Interviewer: The target is a copper chaperone from Gammaproteobacteria: MKVQLNVTGMTCNHCISMVNKAIAALQADAKVTADLALQQVSVESRLTAEEIIAALDDAGYPATER

The starting binder is an antibody Fv: VH: QVQLVQSGAEVKKPGSSVKVSCKASGGNFNLQYFSWVRQAPGQGLEWMGGILPSIDLANYAQKFQGRVTITADESSAYMELSSLRSEDTAVYYCATDDPKRPTAGIDYWGQGTLVTVSS VL: DIQMTQSPSTLSASVGDRVTITCRASQNIEKMVAWYQQKPGKAPNLLIYKASKLHTGVPSRFSGSGSGTEFTLTISSLQPDDLATYYCQQVYEDMTFGQGTKVEVK

This is the structural model for those sequences.
Amino acid sequence: MKVQLNVTGMTCNHCISMVNKAIAALQADAKVTADLALQQVSVESRLTAEEIIAALDDAGYPATER
Amino acid sequence: QVQLVQSGAEVKKPGSSVKVSCKASGGNFNLQYFSWVRQAPGQGLEWMGGILPSIDLANYAQKFQGRVTITADESSAYMELSSLRSEDTAVYYCATDDPKRPTAGIDYWGQGTLVTVSS
Amino acid sequence: DIQMTQSPSTLSASVGDRVTITCRASQNIEKMVAWYQQKPGKAPNLLIYKASKLHTGVPSRFSGSGSGTEFTLTISSLQPDDLATYYCQQVYEDMTFGQGTKVEVK
């Protein structure tokens, strides 16, 4: 499954690390691609958008599905 | 247990360059962000820049843009500072976040590397 | 580019005193502030992250508060082990530090 998200709090390179950790905690082999300029994240995994958004919110990075 | 072990102290002449290494262990190098922070004698902490090794993406404080290069390999981060001046005399720390918890802060620090710039 | 202005630069206090250190950001940084303690000759230690969350192993006399542009670190009852220099750091964009606050014994 491929989930595409807007992550407006992702303003920096270390923020990408925080997003990666939150998703890896749910599925270690999930493929995460981040675009800092657009504040967008693409996730290829077995996870639903709802699961990913909840994990990002818990990490302090509120997200919405595109 | 995350550990950061830095290369040893260096004495350099003005105009030269220095490269400090930082060997990481006990964490998950590809999920961690590595920062370089310096502290001149009697002065405060100064963030120089950092790197996300998994995508080889470095960023720098404006003050150091053009003089600093931060790189990484599989388990080490490196900081190279060029065109050294006496005011670059400082302890240089490598530092990183927690491998699992997204604290956004700096959870682990290396022992520091003293770089002395003198003629 | 985000500046962190820390006050006071030096603070003299007695054991048992309540100590408050403030940090002001040059723009809204939400709660993306960390606080560090540093003793002479040692690397800093993380005390507080995300403005108010206590890092593992940090004594409960330390607390943090604030959001937006104004942040405080409080030590409810100063202990001899708390004599150190304290730094705030924004982690919203890049990772700039305040200039530090040295806490000394009166």

How does it sit?

Designer: All structures and binding outcomes here are computed, not measured. Numbering is sequential along each chain; H: and L: mark the binder's heavy and light chains, and target residues have no prefix.

The heavy chain lies along a target helix. H:Tyr33 rests against Asn13 and His14, H:Leu52 against Ile16 and Ser17, and H:Leu31 against Asn20 and Lys21. H:Asp97 forms a salt bridge with Lys21, and H:Pro102 meets Met18 and Ala59. The light chain reaches Thr11, His14 and Ala59. This is our reference until a variant improves on it.

Interviewer: Would H:Tyr33Leu + H:Asp98Trp mature affinity?

Designer: No, predicted affinity erodes sharply. The swaps remove the ring against Asn13 and His14 and add bulk where the H:Asp98 backbone bonds to Lys21. The variant cannot be placed reliably, so its contacts are unknown.

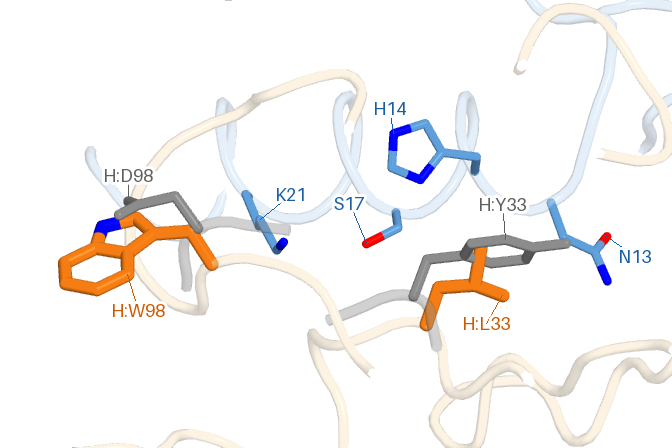
H:Tyr33Leu + H:Asp98Trp, with old side chains gray, new ones orange, and target residues Asn13, His14, Ser17 and Lys21 blue. Only one of the repeated predictions is pictured each time, with dashes for its possible hydrogen bonds; the discussion ignores those that don't recur across predictions.

Interviewer: Which binds more tightly, H:Gln32His + H:Tyr33Ser or the reference?

Designer: The reference, by a wide predicted margin. H:Gln32 only grazes Ser17 and Lys21, so I suspect the loss of the tyrosine, whose surface serine cannot replace. No dependable binding arrangement emerges to confirm that.

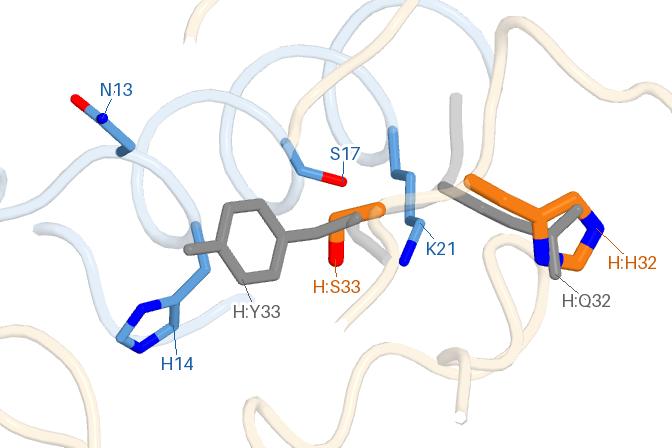
H:Gln32His + H:Tyr33Ser laid onto the reference pose, beside Asn13, His14, Ser17 and Lys21.

Interviewer: Where does H:Leu52His + H:Ser54Thr stand?

Designer: Behind the reference in predicted binding. Histidine keeps the packing against Ile16 and Ser17 and adds a hydrogen bond to the Asn13 backbone, while threonine just reaches Val32. But H:Asp97 leaves Met18 and H:Pro102 leaves Ala59, which may outweigh the new bond.

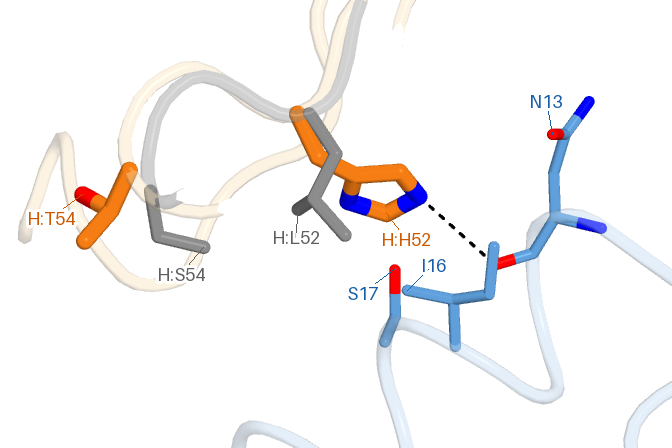
H:Leu52His + H:Ser54Thr near Asn13, Ile16 and Ser17, with the old binder laid onto the new pose.

Interviewer: Does H:Pro99Glu + L:Met32Arg impair binding?

Designer: No, it improves predicted binding and becomes the reference. Both old residues only skim the target. Now the H:Glu99 backbone bonds to Lys21, while L:Arg32 packs against Gly60 and Tyr61, hydrogen bonding to the former's backbone and to the latter. H:Tyr33 shifts from Asn13 onto Ser17 and Met18. Removing proline may free the loop, and arginine offers reach and hydrogen bond donors; either could explain the gain.

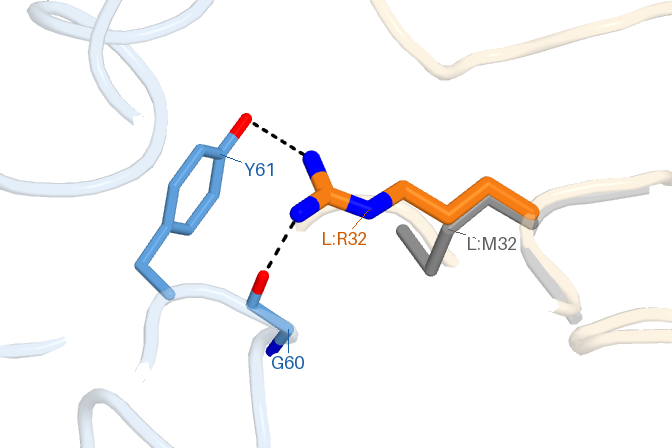
L:Met32Arg beside Gly60 and Tyr61, with the old binder laid onto the new pose.

Interviewer: Would H:Tyr33Asn + L:Val91Ala lose grip on the target?

Designer: Yes, its modelled grip loosens greatly. Tyrosine covers His14, Ser17 and Met18, whereas the smaller asparagine hardly reaches the helix. Valine and alanine at L:91 both merely brush His14, making the missing ring the likelier cause.

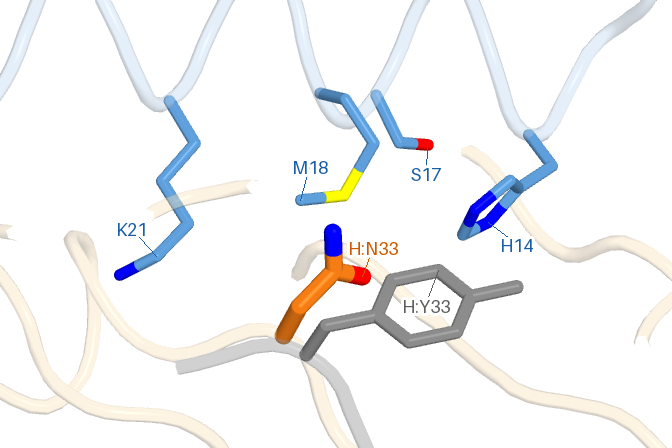
H:Tyr33Asn with His14, Ser17, Met18 and Lys21.

Interviewer: Does H:Glu99Pro + H:Arg101Lys help, hurt or do neither?

Designer: It hurts predicted binding. Neither new residue holds a steady contact, and Lys21 loses its bonds to the backbone at H:31, H:98 and H:99. Restoring proline may constrain the loop unfavorably, though the accompanying lysine could contribute.

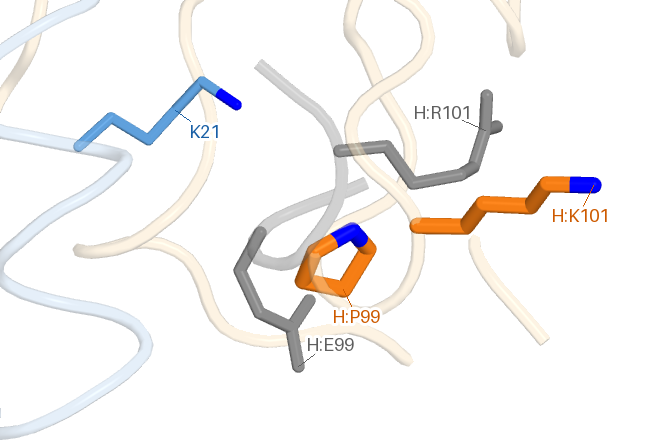
H:Glu99Pro + H:Arg101Lys near Lys21.

Interviewer: Is H:Asp98Glu + H:Pro102Lys an affinity-maturing change?

Designer: No, computed affinity falls. Lysine gains a salt bridge to Asp58 but gives up proline's packing against Lys21, Ala22 and Ala59, and the H:98 backbone bond to Lys21 disappears. A new charge pair seems poor compensation for that close fit.

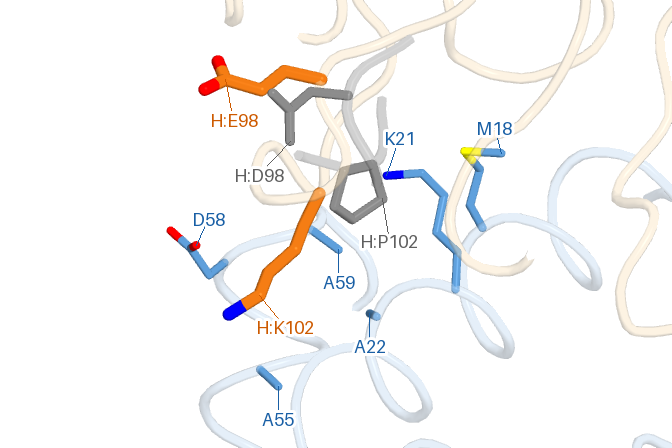
H:Asp98Glu + H:Pro102Lys among Met18, Lys21, Ala22, Asp58 and Ala59.

Interviewer: Compare L:Glu30Tyr + L:Arg32Phe with the reference: which binds more tightly?

Designer: Neither; the predictions look equivalent, so the reference stays. Phenylalanine lacks arginine's hydrogen bonds but lies against Ala59 and Gly60, and the L:Tyr92 backbone picks up Tyr61. L:Tyr30 makes no lasting contact. These gains may offset the lost bonds.

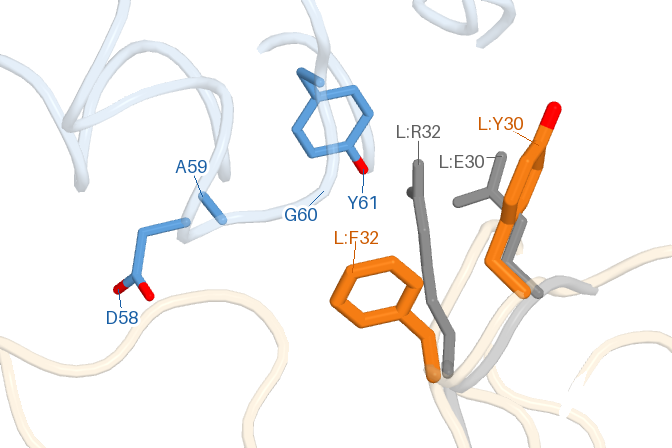
L:Glu30Tyr + L:Arg32Phe beside Asp58, Ala59, Gly60 and Tyr61.

Interviewer: Where would you place H:Ile55Val + H:Pro102Gln?

Designer: Behind the reference, as modelled. Valine still meets Asn20. Glutamine keeps Ala22 and Ala59 but loses Lys21, and neighboring H:Thr103 comes off Met18. Proline's rigid ring may help shape this loop, although this step does not isolate it.

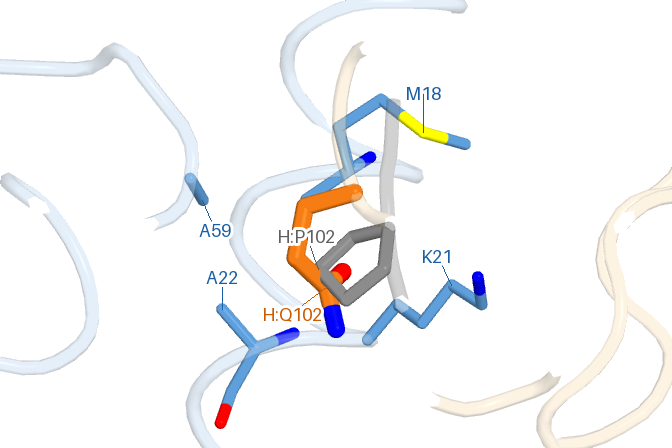
H:Pro102Gln with Met18, Lys21, Ala22 and Ala59.

Interviewer: Is binding impaired by H:Tyr33Phe + H:Ile55Ala?

Designer: Yes, predicted binding is impaired. Phenylalanine still covers His14, Ser17 and Met18, and alanine still meets Asn20, so the local contacts explain little. Elsewhere, H:Leu57 and H:Ala58 let go of Asn13. Either the missing hydroxyl or the smaller side chain at H:55 might shift the fit.

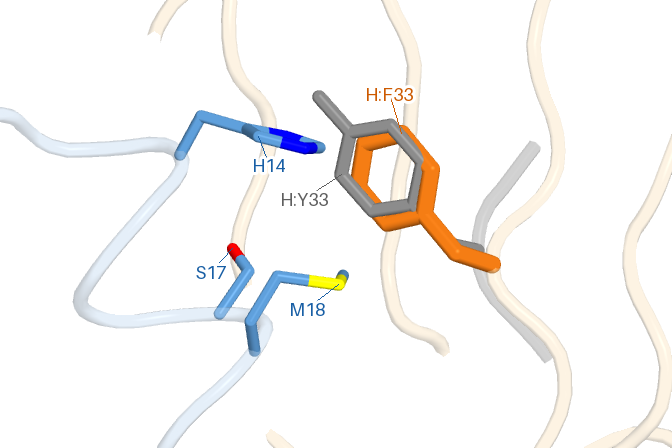
H:Tyr33Phe against His14, Ser17 and Met18.

Interviewer: Would the grip loosen with H:Tyr33Lys + H:Leu52Tyr?

Designer: Yes, it is expected to loosen severely. A flexible, charged chain replaces the ring over His14, Ser17 and Met18, and a larger residue replaces the leucine on Ser17. Lost packing and crowding are plausible, but there is no trustworthy complex to inspect.

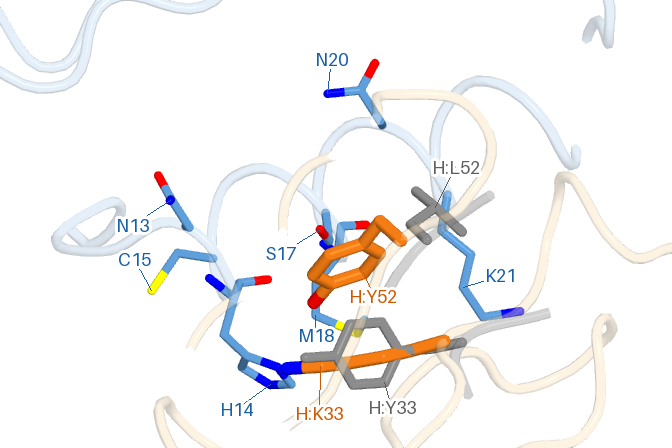
H:Tyr33Lys + H:Leu52Tyr laid onto the reference pose, near His14, Ser17, Met18 and Lys21.

Interviewer: How do you rate H:Tyr33Phe + H:Leu57Phe: helpful, harmful or neutral?

Designer: Harmful to predicted binding. Both positions keep their partners, with H:57 still against Asn13 and Ile16. However, H:Ala58 loses its backbone bond to Asn13, and H:Pro102 leaves Lys21 and Ala22. Phenylalanine at H:33 again accompanies a decline, hinting that the hydroxyl matters, though it is never the only swap.

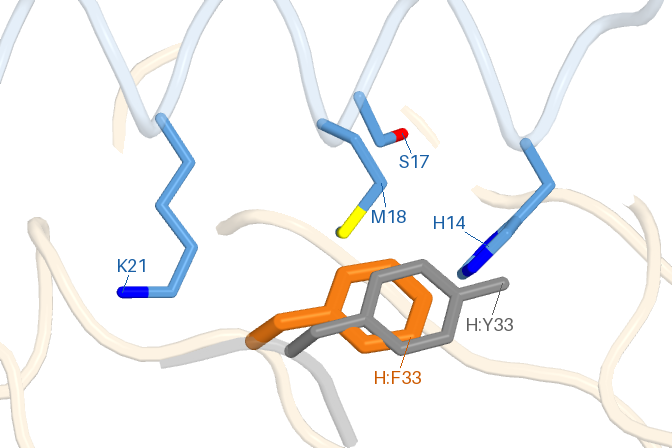
H:Tyr33Phe with His14, Ser17, Met18 and Lys21.

Interviewer: Would H:Asp97Asn + H:Thr103Asn count as affinity maturation?

Designer: No, it erodes modelled affinity. Neutral H:Asn97 cannot keep the salt bridge to Lys21. H:Asn103 stays on Met18 and trades threonine's bond to the Ala59 backbone for bonds to His14 and Tyr61. L:Lys50 also loses its salt bridge to Asp58, so lost charge pairing is a plausible cause.

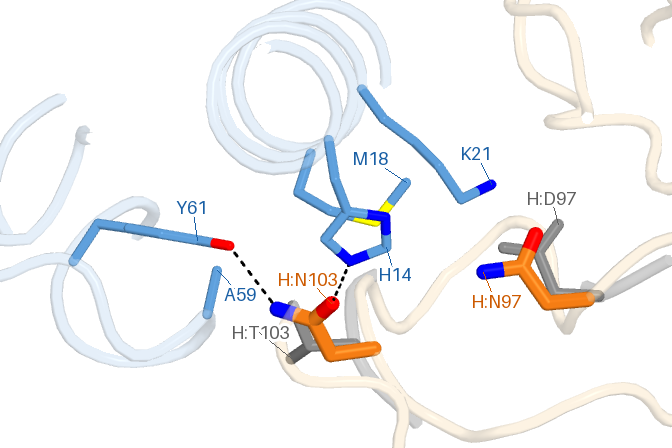
H:Asp97Asn + H:Thr103Asn among His14, Met18, Lys21, Ala59 and Tyr61.

Interviewer: Which holds the target more tightly, H:Ser54Leu + L:Glu93Ser or the reference?

Designer: The variant is predicted to, and it becomes the reference. Leucine brushes Asn20 and Ala24, where serine has no stable contact. L:Ser93 exchanges glutamate's packing against Cys12 for glancing contact with Thr11, Cys12 and His14, and H:Leu52 gains Lys21. These modest changes do not clearly explain the improvement.

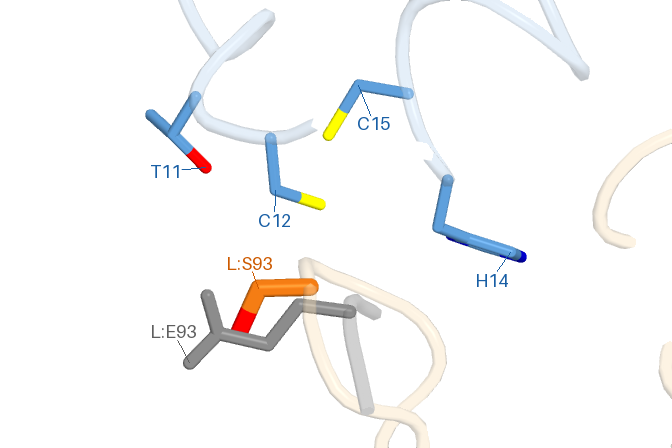
L:Glu93Ser beside Thr11, Cys12, His14 and Cys15.

Interviewer: Where does H:Tyr33Arg + H:Thr103Asn stand against that reference?

Designer: Far behind in predicted binding. Both original residues press against Met18, and the threonine also bonds to the Ala59 backbone. The variant finds no convincing placement. Charged arginine probably substitutes poorly for an aromatic ring beside methionine, though asparagine may add to the cost.

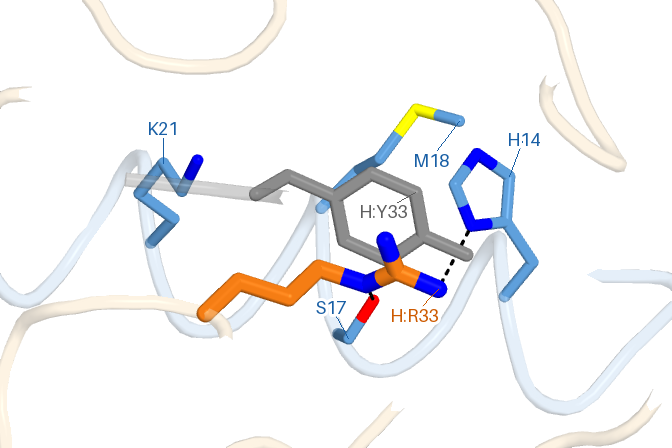
H:Tyr33Arg with His14, Ser17, Met18 and Lys21.

Interviewer: Does H:Leu57Val + L:Lys50Asn impair binding?

Designer: Yes, computed binding weakens. Valine keeps Asn13 but no longer reaches Ile16. Asparagine loses both lysine's salt bridge with Asp58 and its bond to that residue's backbone. Reach may matter at both positions, and positive charge at L:50.

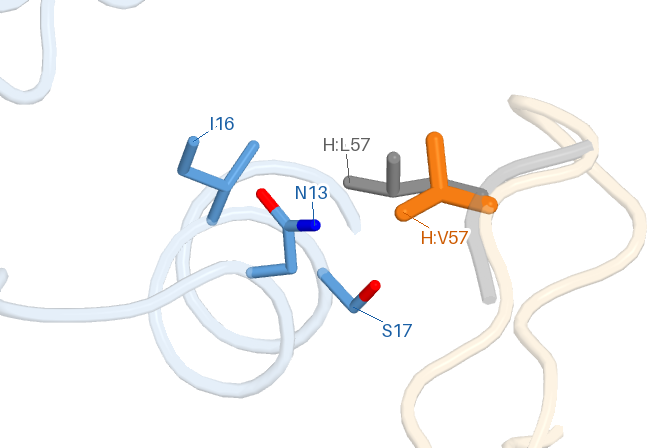
H:Leu57Val near Asn13, Ile16 and Ser17.

Interviewer: If H:Glu99Asp + L:Val91Asn were made, would it lose grip?

Designer: No, its predicted grip stays about the same, and the reference is kept. H:Asp99 loses the backbone bond to Lys21, and L:Asn91 only skims His14 and Tyr61. H:Ala58 also releases Asn13. New packing of H:Leu31 against Ala24 and H:Pro102 against Asp58 may compensate, so neither lost bond looks indispensable.

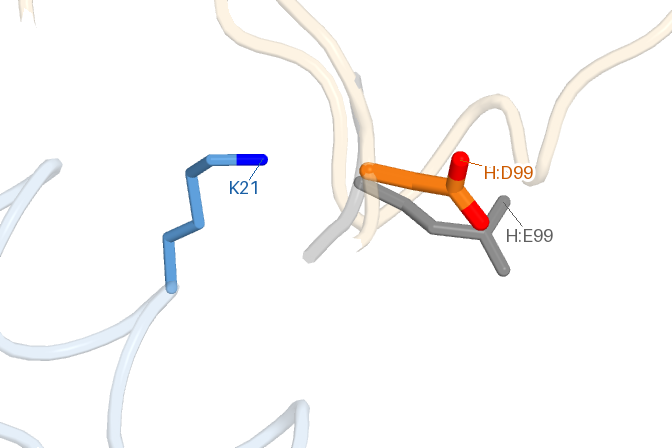
H:Glu99Asp beside Lys21.

Interviewer: Which design is best overall?

Designer: The one carrying H:Pro99Glu + L:Met32Arg and H:Ser54Leu + L:Glu93Ser. It has a confidently modelled interface and is predicted to bind far better than the start. Its sequence is: VH: QVQLVQSGAEVKKPGSSVKVSCKASGGNFNLQYFSWVRQAPGQGLEWMGGILPLIDLANYAQKFQGRVTITADESSAYMELSSLRSEDTAVYYCATDDEKRPTAGIDYWGQGTLVTVSS VL: DIQMTQSPSTLSASVGDRVTITCRASQNIEKRVAWYQQKPGKAPNLLIYKASKLHTGVPSRFSGSGSGTEFTLTISSLQPDDLATYYCQQVYSDMTFGQGTKVEVK

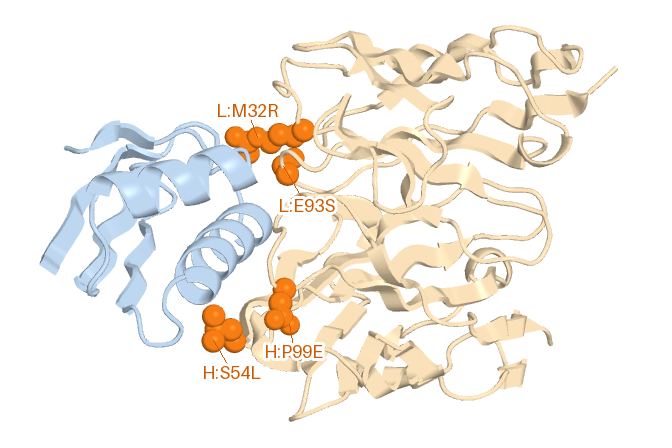
The whole final complex, with the target pale blue, the binder pale orange and side chains that differ from the start as orange spheres.

Interviewer: What does this target want from a binder?

Designer: Since the swaps come in pairs, preferences at single positions are inferences. Along the helix from Asn13 to Lys21, the predictions favor tyrosine at H:33, covering His14, Ser17 and Met18, with sizeable aliphatic residues nearby: H:Leu52, H:Ile55 and H:Leu57. Lys21 appears best served by a negative charge at H:97 and backbone hydrogen bonds from the adjoining loop, with glutamate or aspartate at H:99.

Compact H:Pro102 and H:Thr103 span Met18 and Ala59, and positive L:Lys50 pairs with Asp58. Beside Gly60, L:32 seems to suit a large side chain, either arginine or phenylalanine. At the edges, H:Leu54 and L:Ser93 are favored together.

Above all, the predictions argue against removing the aromatic ring at H:33, a feature of every severe decline. They also disfavor giving up existing packing or salt bridges for a new polar contact.